# Substitutions in a minibinder against a bacterial DksA/TraR zinc finger protein

The starting design is a 72-residue minibinder, modelled against a largely helical surface of a bacterial DksA/TraR C4-type zinc finger domain-containing protein.

Target sequence: MNTDIYKTKLEEEKKLLEEELKTMGKVDKTGDWEATPESEIKAQDVEDEGDMADRAEDYEERSSTLSVLESRLGDVNRALSLIENGQYGICEICKNKIEEVRLEVNPSARTCETCMKKVI

Starting design: PPRYRKVSKRIAMIFYKEIVYEGVEDFIEFVKEIVNYSDEEAERRSEEFVEKHGYHKFYIRVFFALHEIFRQ

Binder helix 1 runs from target Leu16 and Leu17, past Arg72, to Val105 and Met116. Binder helix 4 lies against the target helix spanning Glu61 to Leu69, and the binder's N-terminal loop reaches the acidic target residues Asp54, Glu57 and Asp58.

Every structure and effect reported here is a computed prediction, not a measurement. Each round is compared with the baseline, the best design so far, and substitutions are carried forward only when they improve on it.

## Round 1: F15V

The F15V mutant is predicted to bind the target far less avidly than the baseline. In helix 1, binder Phe15 rests against target Val68, Leu69 and Arg72. With valine, the binder cannot be placed reliably. Valine is also hydrophobic, but is probably too short to cover this patch.

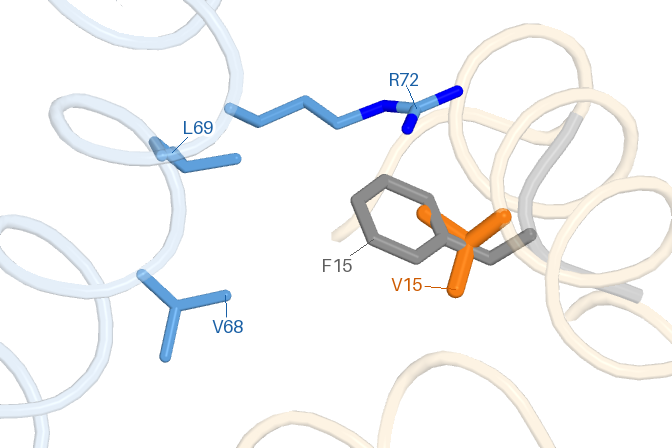
F15V beside target Val68, Leu69 and Arg72, with the old side chain in gray, the new one in orange and target residues in blue. Only one of the repeated predictions is pictured each time, with dashes for its possible hydrogen bonds; the discussion ignores those that don't recur across predictions.

## Round 2: F58A

Bearing the F58A substitution, the binder is expected to bind much less strongly. Binder Phe58, in helix 4, touches target Thr65, Val68 and Leu69, sharing a hydrophobic patch with binder Phe15. The alanine variant yields no dependable complex, plausibly because removing the ring leaves a gap there.

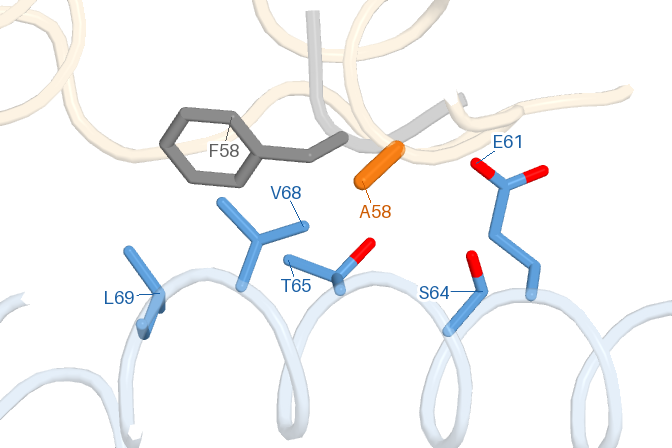
F58A with target Thr65, Val68 and Leu69.

## Round 3: R5M and F58S

For the R5M/F58S variant, computed binding is far weaker than for the baseline. Binder Arg5, in the N-terminal loop, originally touches target Thr23, while binder Phe58 covers the Val68 patch. The variant's placement is uncertain. A small polar serine seems a poor replacement for the ring, although this round cannot separate the two substitutions.

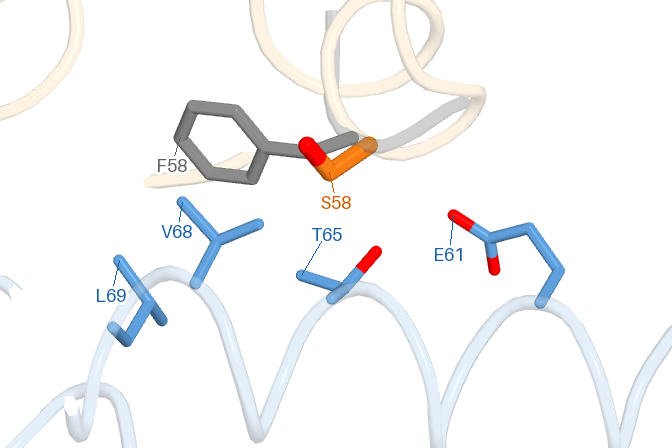
F58S, with the variant laid onto the earlier design's pose, near target Thr65, Val68 and Leu69.

## Round 4: R10W

Swapping in R10W is predicted to leave a weaker binder. Binder Arg10, in helix 1, forms a salt bridge with target Glu12 and lies along Leu16. Tryptophan gives no trustworthy arrangement. Its rigid, uncharged ring may suit this site less well than a flexible cation does.

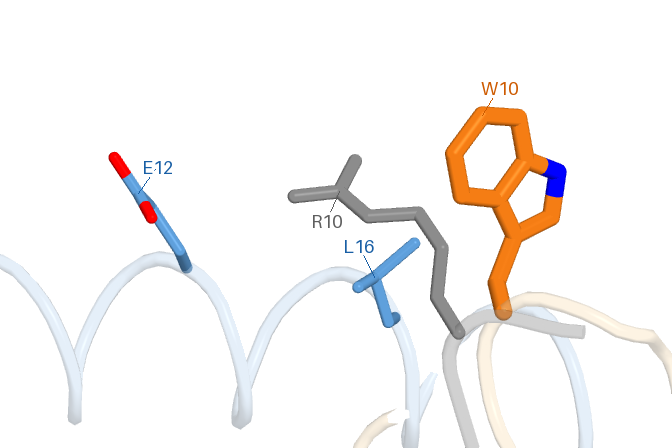
R10W beside target Glu12 and Leu16.

## Round 5: R10K

When introduced into this binder, R10K has essentially no effect on predicted binding. Binder Lys10 still touches target Leu16 but lacks the salt bridge to Glu12, and binder Arg3 loses its bridge to target Glu57. Neither bridge therefore appears essential, and a long, flexible, positive side chain may suffice at position 10. The baseline keeps arginine.

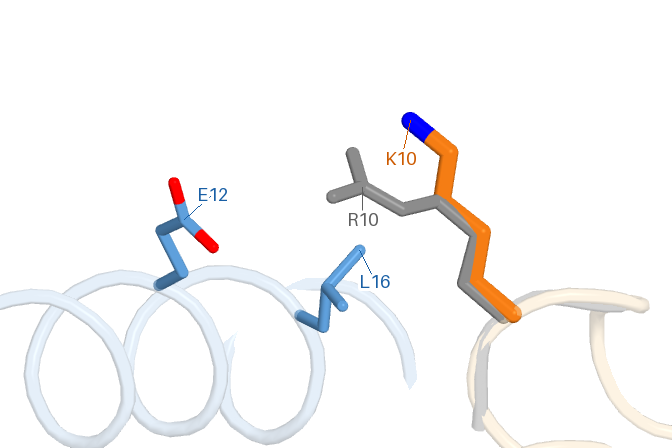
R10K beside target Glu12 and Leu16.

## Round 6: E18Q and F58W

Versus the baseline, E18Q with F58W is predicted to bind far worse. Binder Glu18, in helix 1, pairs with target Arg72 and touches Asn106. The variant has no well-defined position on the target. Glutamine removes the charge, while tryptophan may crowd the space that binder Phe58 fills beside target Val68 and Leu69. Either or both could be responsible.

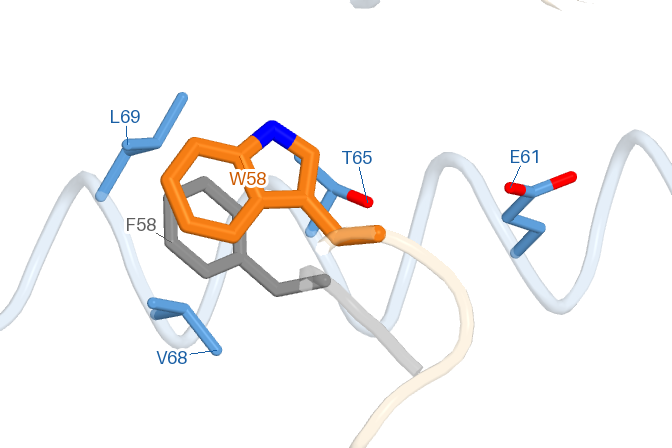
F58W with target Thr65, Val68 and Leu69.

## Round 7: Y21N

The Y21N mutant is expected to bind less avidly than the baseline. Binder Tyr21, in helix 1, sits among target Val101, Arg102, Val105 and Glu113 and hydrogen-bonds to Glu113. Asn21 reaches only Val105, and this shrunken contact probably explains the decline. Shifts elsewhere are mixed, including a new hydrogen bond from binder Glu18 to target Asn106 and a lost salt bridge from binder Arg3 to target Asp58.

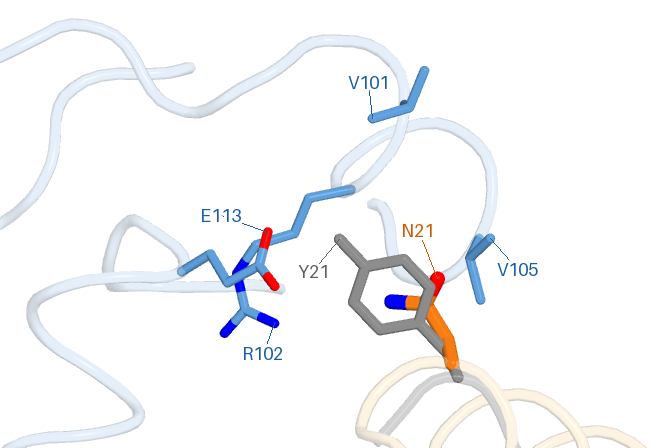
Y21N among target Val101, Arg102, Val105 and Glu113.

## Round 8: I11P

With the I11P substitution, modelled binding is much weaker. Binder Ile11 nestles against target Leu16 and Leu17, whereas the proline variant cannot be positioned with confidence. Proline lacks the backbone amide hydrogen that a helix needs, so it may distort helix 1 as well as reduce hydrophobic contact.

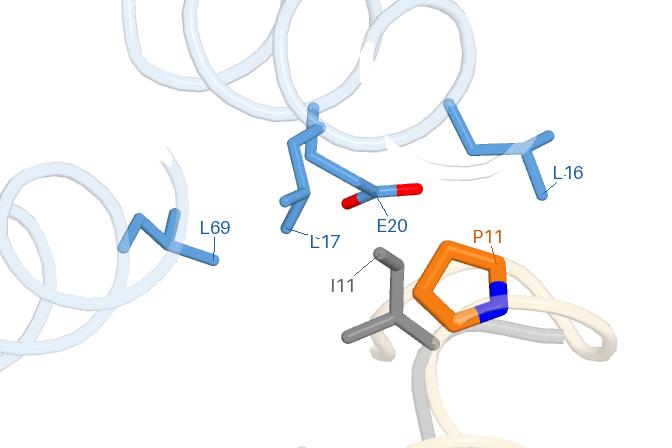
I11P near target Leu16, Leu17, Glu20 and Leu69.

## Round 9: R5H

The R5H variant is computed to bind about as strongly as the baseline. The contact between binder Arg5 and target Thr23 disappears, and histidine finds no consistent partner. Binder Val7 and Arg61 also lose touch with target Glu20 and Met24, respectively. These contacts seem to contribute little, and the substitution is not retained.

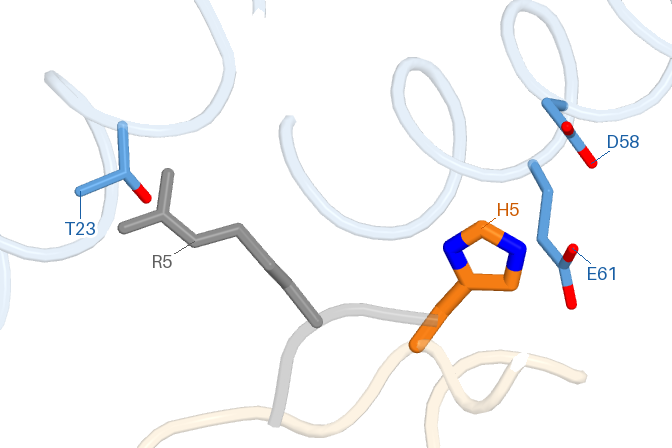
R5H near target Thr23, Asp58 and Glu61.

## Round 10: F58R

Swapping in F58R is expected to leave a far weaker binder. No reliable complex emerges. Arginine would bring a charge to where the binder's phenyl ring meets target Val68 and Leu69, and these nonpolar residues presumably cannot compensate for burying it.

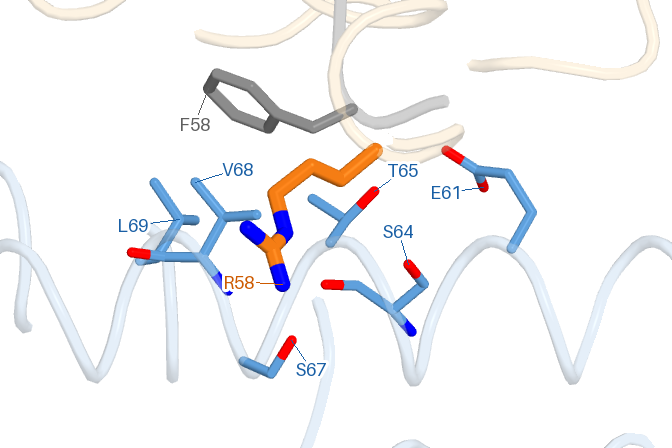
F58R, with the variant overlaid on the earlier design's pose, near target Thr65, Val68 and Leu69.

## Round 11: Y21F

Introduced into this binder, Y21F severely impairs predicted binding. Phenylalanine keeps the ring of binder Tyr21 but lacks the hydroxyl that can bond to target Glu113, and the variant's placement is unresolved. That bond probably matters, since asparagine also forfeits it. The contacts do not explain why phenylalanine fares worse than asparagine.

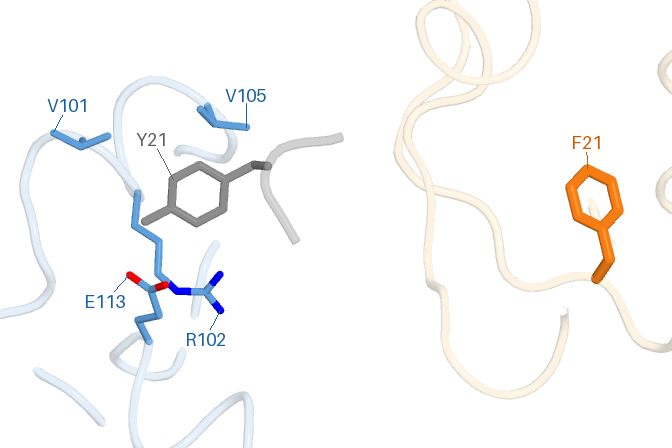
Y21F, with the variant laid onto the earlier design's pose, among target Val101, Arg102, Val105 and Glu113.

## Round 12: E18W

Against the baseline, E18W is computed to bind far worse. Binder Glu18 offers a carboxylate to target Arg72 and lies beside Asn106, while the tryptophan variant settles into no convincing arrangement. A bulky neutral ring is likely a poor match for this polar, positively charged site.

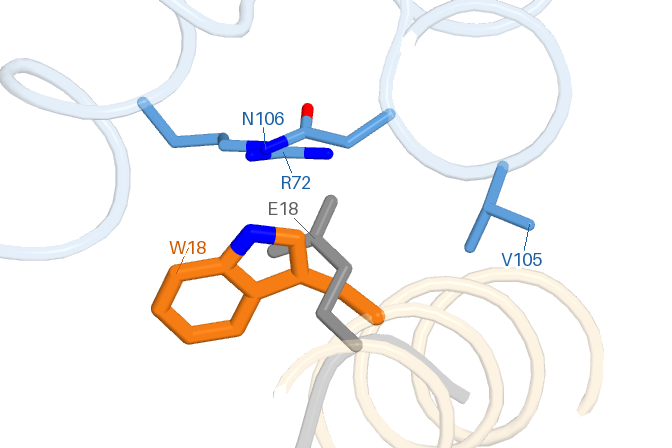
E18W beside target Arg72, Val105 and Asn106.

## Round 13: R61V

The R61V mutant is predicted to bind much less avidly than the baseline. From helix 4, binder Arg61 touches target Met24, hydrogen-bonds to Thr65 and forms a salt bridge with target Glu61. The variant's contacts cannot be assigned reliably. Valine has neither arginine's reach nor its polar groups, which may account for the loss.

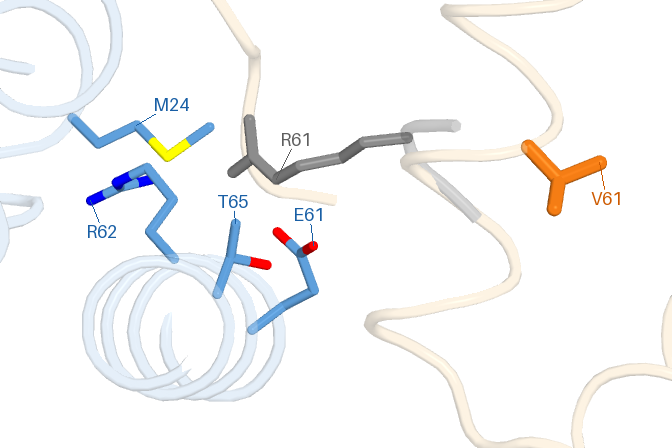
R61V, with the variant overlaid on the earlier design's pose, near target Met24, Glu61 and Thr65.

## Round 14: Y4K and E22L

Bearing Y4K and E22L, the binder is expected to bind more strongly. In the binder's N-terminal loop, Tyr4 touches target Glu61, whereas Lys4 has no stable partner. In helix 1, Leu22 keeps the contact that Glu22 makes with target Met116 and adds Lys117, including a backbone hydrogen bond.

Elsewhere, binder Arg5 replaces binder Arg61 in the salt bridge to target Glu61, and binder Arg3 loses its bridge to target Glu57. Target Glu20 gains contacts with binder Ser8 and Ile11 but loses Val7. Leucine plausibly suits the methionine better, and the added net positive charge may suit the acidic target surface, but neither substitution is tested alone. Both enter the baseline.

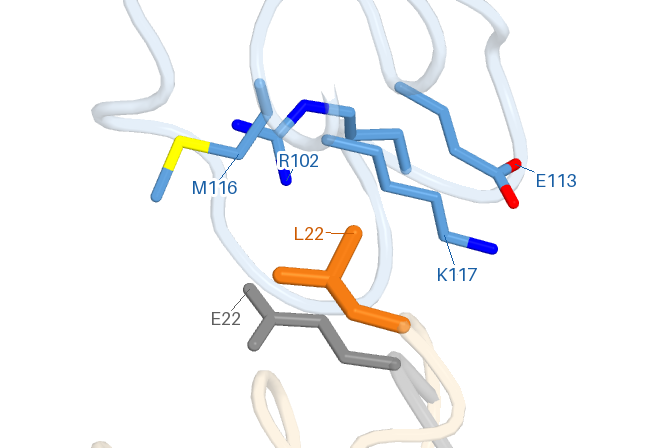
E22L near target Arg102, Glu113, Met116 and Lys117.

## Round 15: E18D

For the E18D variant, computed binding is stronger than for the baseline. In that baseline, binder Glu18 now forms its salt bridge with target Arg102 and hydrogen-bonds to Asn106. Asp18 keeps both interactions. Binder Arg61 regains its bridge to target Glu61, while binder Leu22 no longer rests against target Lys117. The shorter acid may hold the same partners with less loss of flexibility, though the contacts offer no clear explanation. E18D is carried forward.

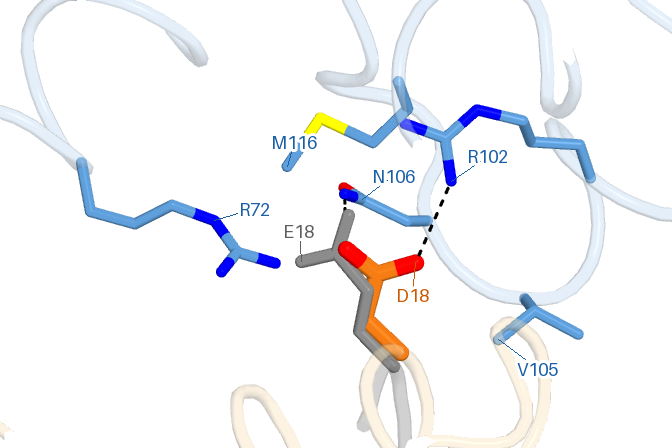
E18D with target Arg72, Arg102 and Asn106.

## Round 16: I14R

Swapping in I14R is predicted to leave a much weaker binder. Binder Ile14, in helix 1, lies against target Glu13. Arg14 only grazes target Glu13 and Arg72, and binder Ile11 loses contact with target Glu20. Despite the nearby acid, no salt bridge forms. Looser packing and repulsion from Arg72 are possible causes, and isoleucine stays.

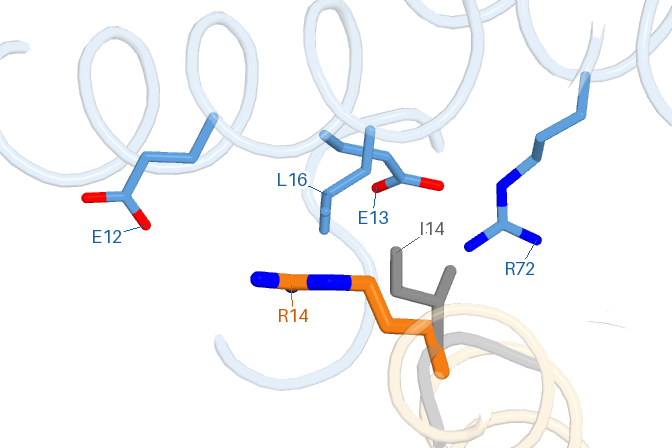
I14R near target Glu12, Glu13, Leu16 and Arg72.

## Round 17: L22I and F58Y

Introduced together, L22I and F58Y greatly impair modelled binding. In the baseline, binder Leu22 touches target Glu113 and Met116, and binder Phe58 still covers the Val68 patch. The variant gives no dependable complex. An added hydroxyl on that nonpolar patch could be costly, in keeping with other results at position 58, but the altered branching at position 22 may also contribute.

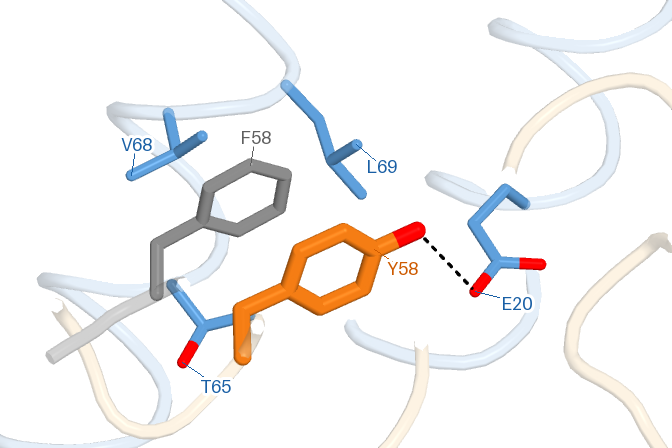
F58Y with target Glu20, Thr65, Val68 and Leu69.

## Round 18: H56P

Versus the baseline, H56P is predicted to bind better. Binder His56, in the loop before helix 4, hydrogen-bonds to target Ser64 and touches Val68. Pro56 keeps only the Val68 contact, but neighboring binder Lys57 gains a salt bridge with target Glu60 and contact with Glu61. Proline may stiffen the loop and help position the helix. The gain comes despite binder Glu47 approaching the like-charged target Glu57, and H56P is retained.

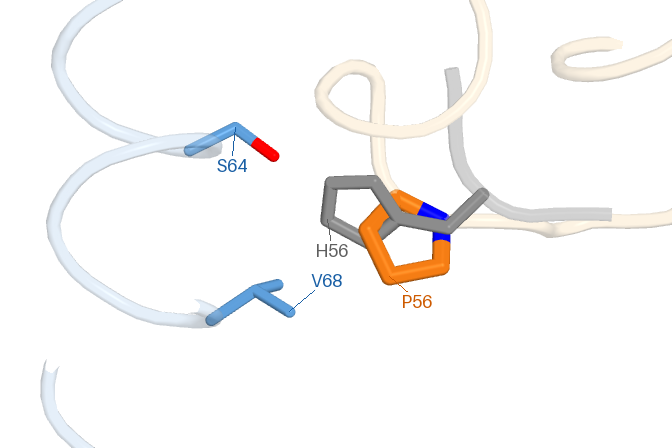
H56P beside target Ser64 and Val68.

## The design with Y4K, E18D, E22L and H56P

The best design overall combines these four substitutions. It is predicted to bind far better than the starting design, and its interface is modelled with confidence.

Final design: PPRKRKVSKRIAMIFYKDIVYLGVEDFIEFVKEIVNYSDEEAERRSEEFVEKHGYPKFYIRVFFALHEIFRQ

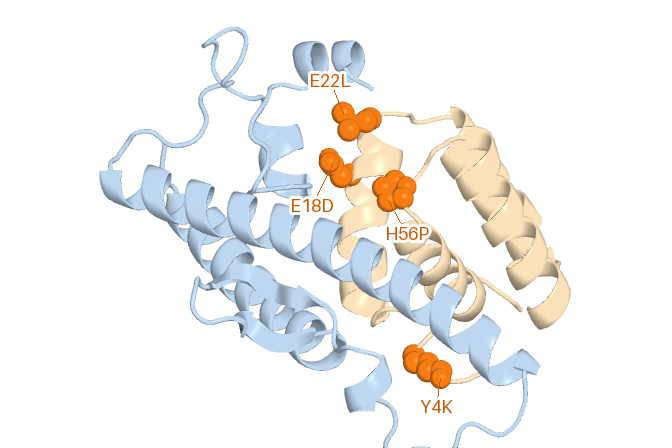
The whole final complex, with the target in pale blue, the binder in pale orange and the side chains changed by Y4K, E18D, E22L and H56P as orange spheres.

## What the predictions favor against this target

The predictions favor a hydrophobic center, with binder Phe15 and Phe58 over target Val68 and Leu69, supported by binder Ile11 and Ile14 along the target helix bearing Glu13 and Leu16. Around it, they favor matched polar groups: binder Tyr21 bonding to target Glu113, binder Arg61 reaching target Thr65 and Glu61, and a short acid at binder position 18 facing target Arg102 and Asn106.

Proline is favored at binder loop position 56, as is Leu22 near target Met116, although the latter is supported only together with Lys4. Binder position 10 accepts arginine or lysine, and position 5 tolerates histidine in the starting design.

The predictions argue against shrinking either central phenylalanine, placing arginine at binder position 14 or 58, or putting proline at position 11 within helix 1. They also disfavor tryptophan at position 10 or 18, valine at position 61, and removal of the Tyr21 hydroxyl.